Q: The target is the DUF1854 domain-containing protein from Eubacteriales.

Target sequence: MSENVTIDMFEKEAEEMTAMHIISKDDKFESTEGGFVNLTYNGKKYEKVNVVRLFPFTDANKYISIRANDDKAKEIGIIKDLDEMPDSTKKILTKQLDMNYFTPVIKKIYNIKEDYGYAYFSVLTDKGECEFAINMASNAVTKLSDNRLIIMDLDENRFEIRDVNALTMKEKRKLDLFL

Starting minibinder: MTEEQKEDLIEYVAQRLHRENPDVPLETIRRRLRALVGEARNDQIALDVLRLTLRFPEAVFRR

A model of the two together, with the target as the first chain:
């Protein structure tokens, strides 16, 4: 019997999302002293909401998902375009998103050392020098376009190469071993 | 979720979007969905992205 249970589950959850709420400019976001974000939506206060990008690299300011911080972690609503929100909301949410989606930009690759299925990067970024490791057997490197890469380390930290052609030929050759 | 299951969902969503937007070639929709799913950090976000495109098809067609 050819049945795709995955599609049936997907449809059920998509139907539940048909009542998905759009968060408007009139809904109030507040920051707390601990760096958390509260939302007042439809007369209810949601504390310590989770702020999620659905398109973190290609459309970072659109379709921002706001989720409850409870056992169910259900989506409260979607901000369709952060740039259309009030300046106070933009500041609060951008600060949260910058912390959650911290992505140093690699400027130079000093060394890449391969050891037993892991690659150890030593790099200069716009946030300083750092070292990280990737699992070569995983999807650690994502091509966002022909020249733009995102690299995810073992701790799920992300690093961006905005243009591989801005690297030296030696750096590109080191990087090609992992593409 | 397996890569095969992910591809099945991409194809399902692509066919649904194409039925409602027949002027956009189906392969264009497939490529766009694969790219959007590919930037997702994990499988749960990939599913949420696919569900979003059914609700807001313009998210697929802006590129």
């Amino acid at each position: 019997m050819s049945e795709n249970v995955t599609i049936d589950m997907f449809e059920k959850e998509a139907e539940e999302m048909t009542a998905m709420h759009i968060i408007s400019k009139d809904d109030k976001f507040e920051s707390t002293e601990g760096g958390f974000v509260n939302l007042t939506y439809n007369g209810k206060k949601y504390e310590k909401v989770n702020v999620v990008r659905l398109f973190p690299f290609t459309d970072a300011n659109k379709y921002i998902s706001i989720r409850a911080n409870d056992d169910k972690a259900k989506e409260i609503g979607i901000i369709k375009d952060l740039d259309e929100m009030p300046d106070s909301t933009k500041k609060i949410l951008t600060k949260q998103l910058d912390m959650n989606y911290f992505t140093p930009v690699i400027k130079k690759i000093y060394n890449i050392k391969e050891d037993y299925g892991y690659a150890y990067f030593s790099v200069l970024t716009d946030k300083g020098e750092c070292e990280f490791a990737i699992n070569m057997a995983s999807n650690a490197v994502t091509k966002l376009s022909d020249n733009r890469l995102i690299i995810m380390d073992l701790d799920e930290n992300r690093f961006e190469i905005r243009d591989v052609n801005a690297l030296t030929m030696k750096e590109k050759r080191k990087l090609d071993l992992f593409l | 979720m397996t890569e095969e299951q992910k591809e099945d969902l991409i194809e399902y969503v692509a066919q649904r979007l194409h039925r409602e937007n027949p002027d956009v070639p189906l392969e264009t929709i497939r490529r766009r969905l694969r790219a959007l799913v590919g930037e997702a950090r994990n499988d749960q976000i990939a599913l949420d992205v696919l569900r979003l495109t059914l609700r807001f098809p313009e998210a697929v067609f802006r590129r």

All structures and binding outcomes here are predicted, not measured.

What happens when the binder takes D8->I, R51->E and R55->P?

A: This mutant is predicted to bind far worse, with no reliable placement on the target. D8 only grazed target I7, but in helix 3, R51 formed a salt bridge with target E13 and R55 hydrogen-bonded to the backbone of target M17. Glutamate may repel E13, and proline may distort the helix.

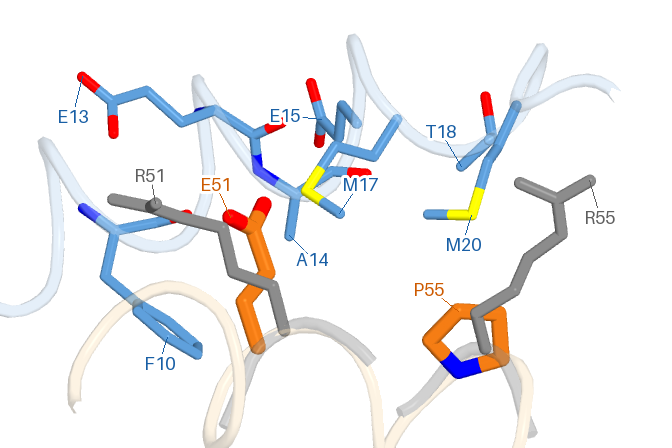
R51->E and R55->P laid onto the earlier pose near target F10, E13 and M17, with old side chains gray, new ones orange and target residues blue. Here and below, any dashes link polar atoms that lie close in one sampled model; the text counts only contacts that most of the models share.

Q: What about L9->M, L50->I and R51->Q on the starting design?

A: It is a poorer predicted binder, and its position is uncertain. All three original residues lay against target F10, so reshaping them may disturb the fit around that ring. Glutamine also lacks the charge that paired R51 with target E13.

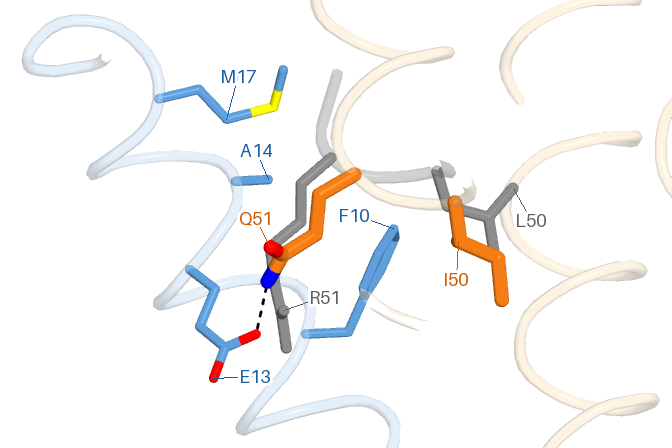
R51->Q and L50->I beside target F10, E13, A14 and M17.

Q: And L9->F, G38->K and E39->Q?

A: These give a much poorer predicted binder, with no trustworthy new contacts to read. In helix 2, G38 skimmed target T142, while E39 hydrogen-bonded to the backbone of target F57 and T58 and to the T58 side chain. A carboxylate suits such a cluster of donors, probably better than glutamine does, though the two bulkier substitutions could also matter.

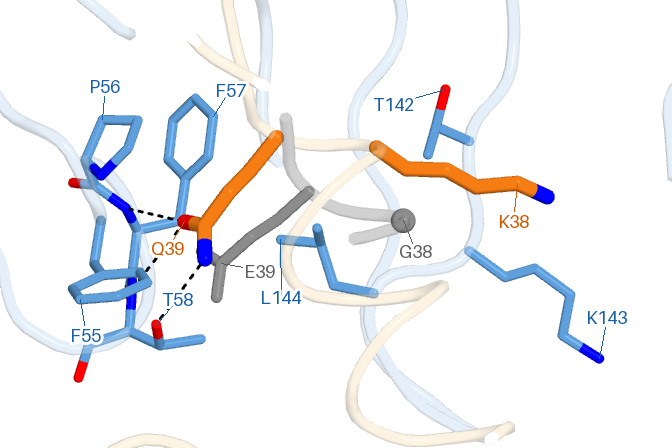
E39->Q and G38->K with target F55 through T58 and T142.

Q: How do L9->Y and E39->R fare?

A: The mutant is predicted to bind far worse, so the start remains the working design. No dependable complex emerges. Arginine's side chain cannot accept the hydrogen bonds E39 took from the target loop, and tyrosine may crowd the spot where L9 met target T6, I7 and F10.

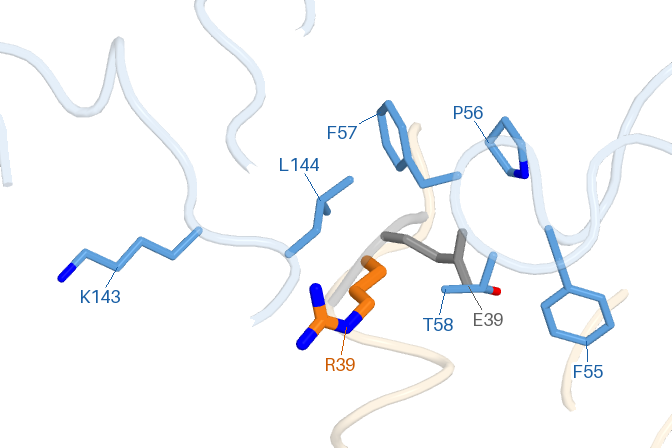
E39->R at target F55, P56, F57 and T58.

Q: What do Q5->S, Y12->F and R41->Y do?

A: They make a far better predicted binder, which becomes the working design. R41, in the loop before helix 3, sat near the like charge of target R158. Tyrosine instead rests against target P56, F57, Y101 and R158, and its backbone hydrogen-bonds to R158. Replacing repulsion with aromatic packing plausibly helps, but helix 1 changes too. S5 hydrogen-bonds to the backbone of target V5 where Q5 bonded to T6, and F12 still touches target I7, F10 and E11 without the hydrogen bond to E11.

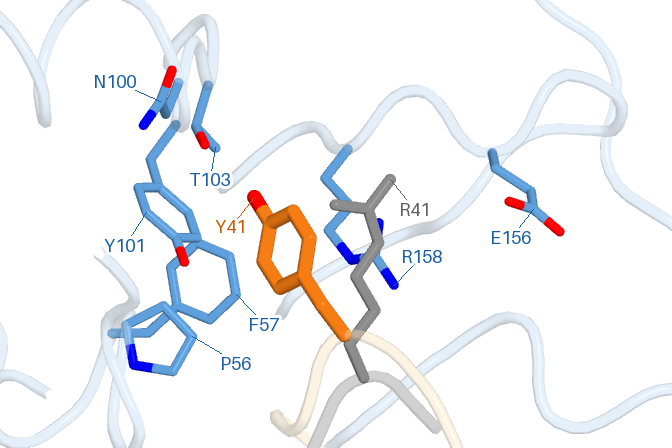
R41->Y among target P56, F57, Y101 and R158.

Q: From there, what about M1->F, Y41->Q and R51->D?

A: That combination is predicted to bind much worse and cannot be placed with confidence. M1 hardly reached target E3, so the other mutations are likelier causes. Glutamine removes the ring lying against target P56, F57 and Y101, and aspartate puts a negative charge where R51 paired with target E13.

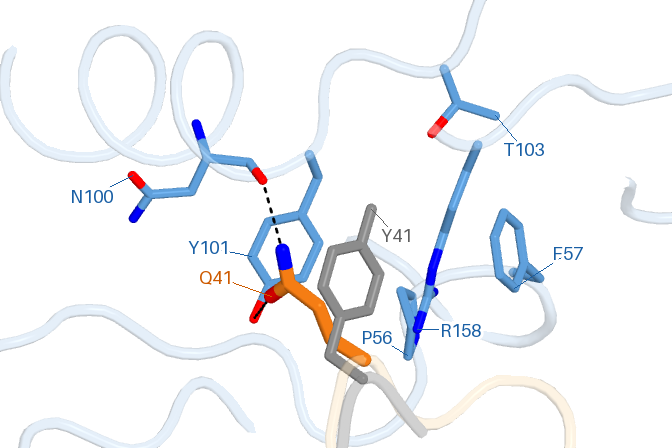
Y41->Q beside target P56, F57, Y101 and R158.

Q: What comes of G38->A and F56->W?

A: The result is a better predicted binder, and both mutations carry forward. In the loop after helix 3, F56 contacted target I22, Y63 and K80. The larger tryptophan adds M20 and I78, probably covering this largely hydrophobic patch more fully. A38 still only brushes target T142, though alanine may steady helix 2. Binder R63 also gains a salt bridge with target D59.

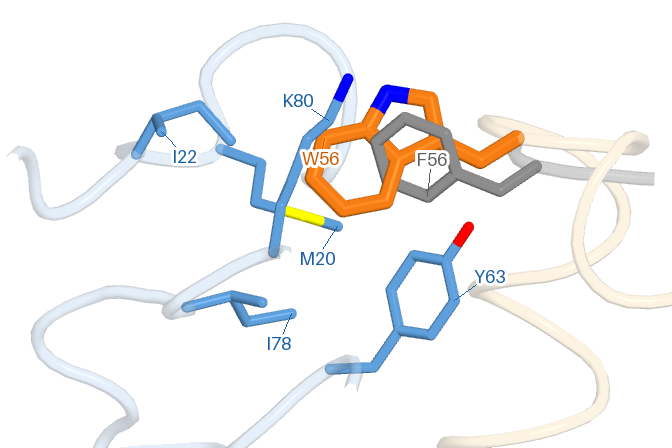
F56->W against target M20, I22, Y63, I78 and K80.

Q: And Y41->E with W56->F?

A: This pair is predicted to bind far worse. Of tyrosine's partners, E41 keeps only target Y101, while F56 loses target I78 and binder R63 loses its salt bridge. Since phenylalanine served in an earlier working design, losing the ring at 41 is probably the larger cost.

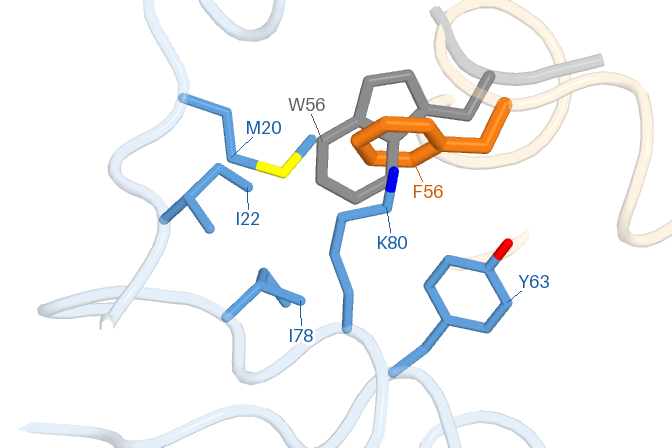
W56->F with target M20, I22, Y63, I78 and K80.

Q: How about L9->A, L36->A and F61->L?

A: The mutant is predicted to bind better and becomes the working design. A9 gives up helix 1 contacts with target I7 and F10, A36 in helix 2 still meets target F55, and position 61 in helix 4 has no lasting contact either way. Elsewhere, binder L52, R55 and A59 gain contacts with target L54, M20 and F55, respectively, while binder R16 loses a salt bridge to target E11. The binder may settle differently, but the contacts do not clearly explain the gain.

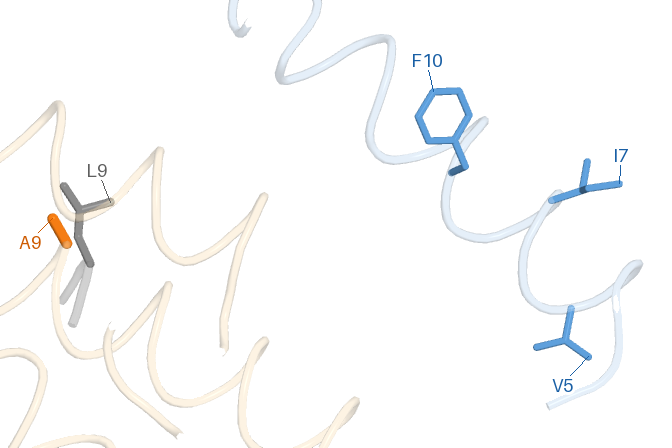
L9->A near target V5, I7 and F10.

Q: What happens with E39->H and R51->W?

A: A far poorer predicted binder results. H39 abandons the hydrogen bonds to target F57 and T58, instead bonding to the backbone of target K143 and touching L144. R51 by now only grazed the target, and W51 gains contact with target F10, E13 and M17, which apparently cannot offset the lost loop bonds.

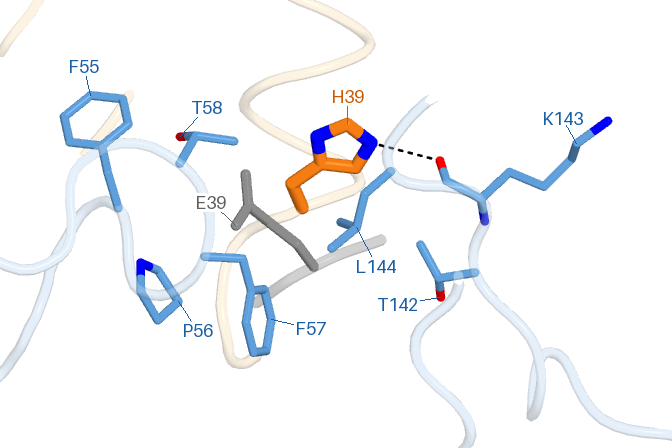
E39->H with target F57, T58, K143 and L144.

Q: And R31->E with Y41->R?

A: Together they are predicted to bind much worse. Position 31 in helix 2 makes no stable target contact before or after, which points toward 41. Arginine keeps target Y101 and hydrogen-bonds to the backbone of N100, but it loses P56 and F57 and again sets a positive charge beside target R158.

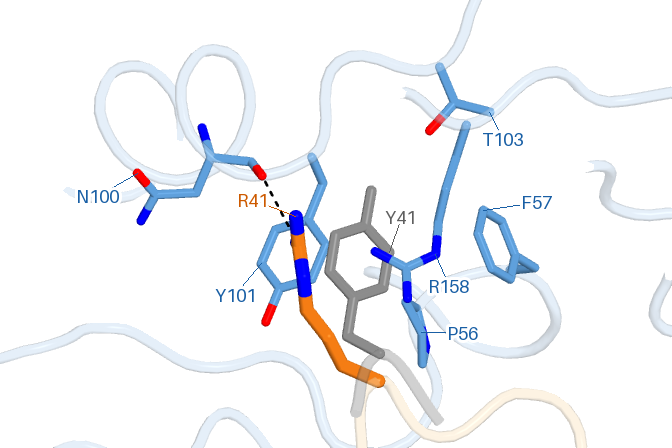
Y41->R near target P56, F57, N100, Y101 and R158.

Q: What about L52->M, L54->R and R55->V in helix 3?

A: This is a poorer predicted binder, for reasons the contacts do not reveal. M52 keeps leucine's partners, target M20, L54, F55 and Y63. V55 still meets target M20, and binder position 54 has no persistent contact in either form.

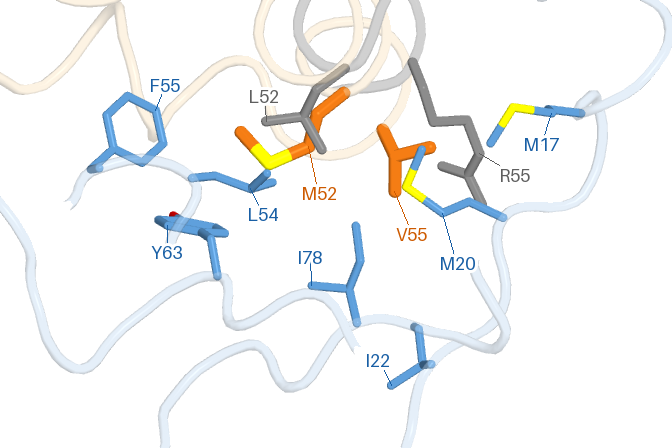
L52->M and R55->V against target M20, L54, F55 and Y63.

Q: How do L52->Q and R63->Y fare?

A: The mutant is predicted to bind far worse, without a convincing bound arrangement. L52 sat among target M20, L54, F55 and Y63, a greasy surface that likely suits a polar amide poorly. Tyrosine at the binder's C-terminus also removes the charge that paired with target D59.

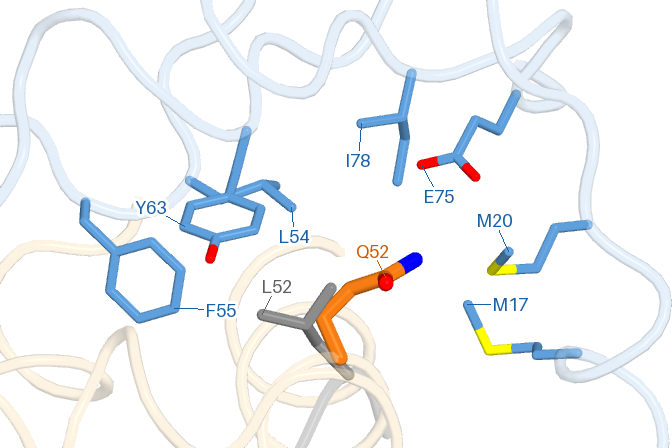
L52->Q among target M20, L54, F55 and Y63.

Q: What do Y41->E, R55->E and R63->V do?

A: They yield a much poorer predicted binder. E41 hydrogen-bonds to target Y101 but loses P56, F57 and R158, and V63 drops the salt bridge to target D59. E55 still touches target M20, while binder I45 and L52 slip off target L54. The missing ring at 41 is again a plausible contributor.

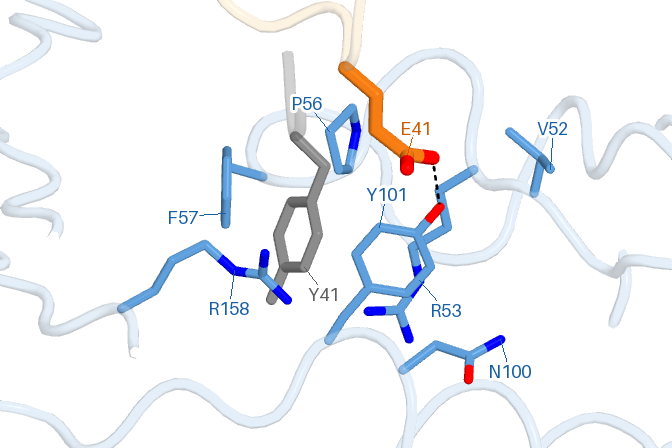
Y41->E near target P56, F57, Y101 and R158.

Q: And R16->Y, Y41->W and R55->I?

A: This mutant is predicted to bind about as well, so the working design stays. W41 reproduces tyrosine's contacts, including the backbone hydrogen bond to target R158, suggesting that either aromatic ring fits. I55 meets target M20 as arginine did, and Y16 in helix 1 adds contact with target A14 without evident net benefit.

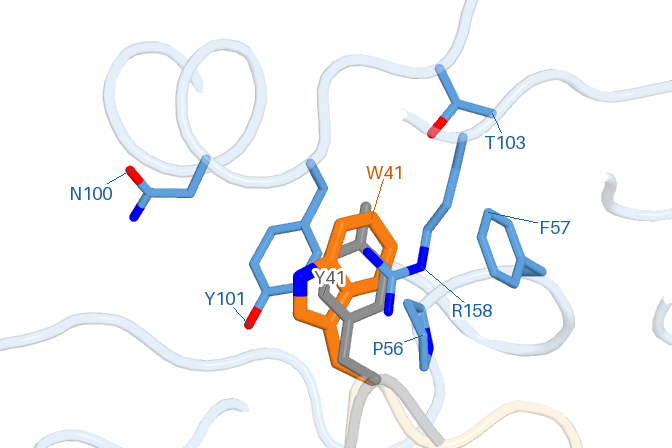
Y41->W against target P56, F57, Y101 and R158.

Q: What about E39->Y and W56->D?

A: The pair is predicted to bind far worse. Y39 lies against target F57, T142, I150 and R158 but makes none of glutamate's loop hydrogen bonds. D56 hydrogen-bonds to target Y63 and forms a salt bridge with K80, yet loses I22 and I78. The new contacts seem poor substitutes for the old.

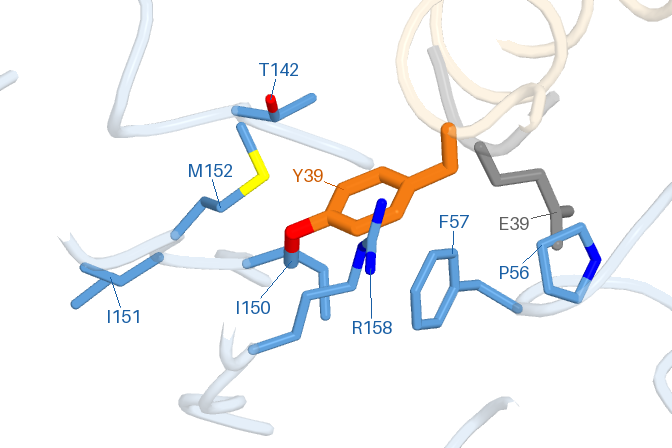
E39->Y, with the old binder laid onto the new pose, near target F57, T142, I150 and R158.

Q: Which design comes out best overall?

A: It is the working design carrying Q5->S, L9->A, Y12->F, L36->A, G38->A, R41->Y, F56->W and F61->L. It is a far better predicted binder than the start, with a confidently modelled interface.

Final sequence: MTEESKEDAIEFVAQRLHRENPDVPLETIRRRLRAAVAEAYNDQIALDVLRLTLRWPEAVLRR

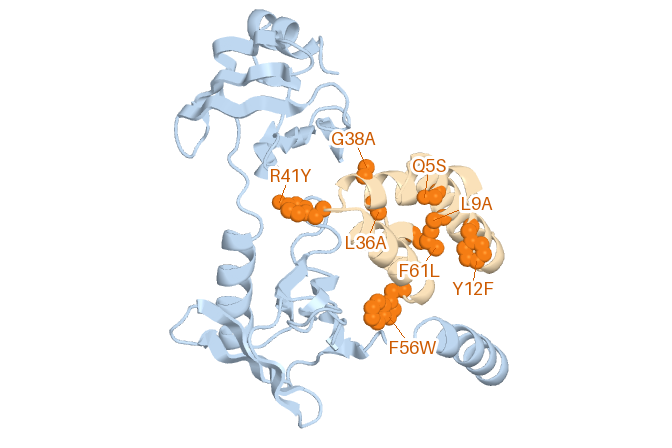
The final complex, with the target pale blue, the binder pale orange and side chains that differ from the start as orange spheres.

Q: What does this target want from a binder?

A: Since the mutations come in groups, each position's role is an inference. The predictions favor glutamate at binder position 39, accepting hydrogen bonds from target F57 and T58, and tyrosine or tryptophan at 41, against target P56, F57, Y101 and R158. They also favor leucine at 52 on the hydrophobic surface around target F55 and Y63, and tryptophan at 56, reaching target I22 and I78. Binder I45, V49 and A59 extend the nonpolar contact, while D48, E58 and R63 pair with target R67, K80 and D59, respectively. Alanine suffices at 9 and 36.

The predictions disfavor replacing E39, putting charged or nonaromatic polar side chains at 41, and making 52 or 56 polar. Mutants with a larger residue at 9, a replacement for R51 or proline in helix 3 are also poorer predicted binders, though their accompanying mutations may share the blame.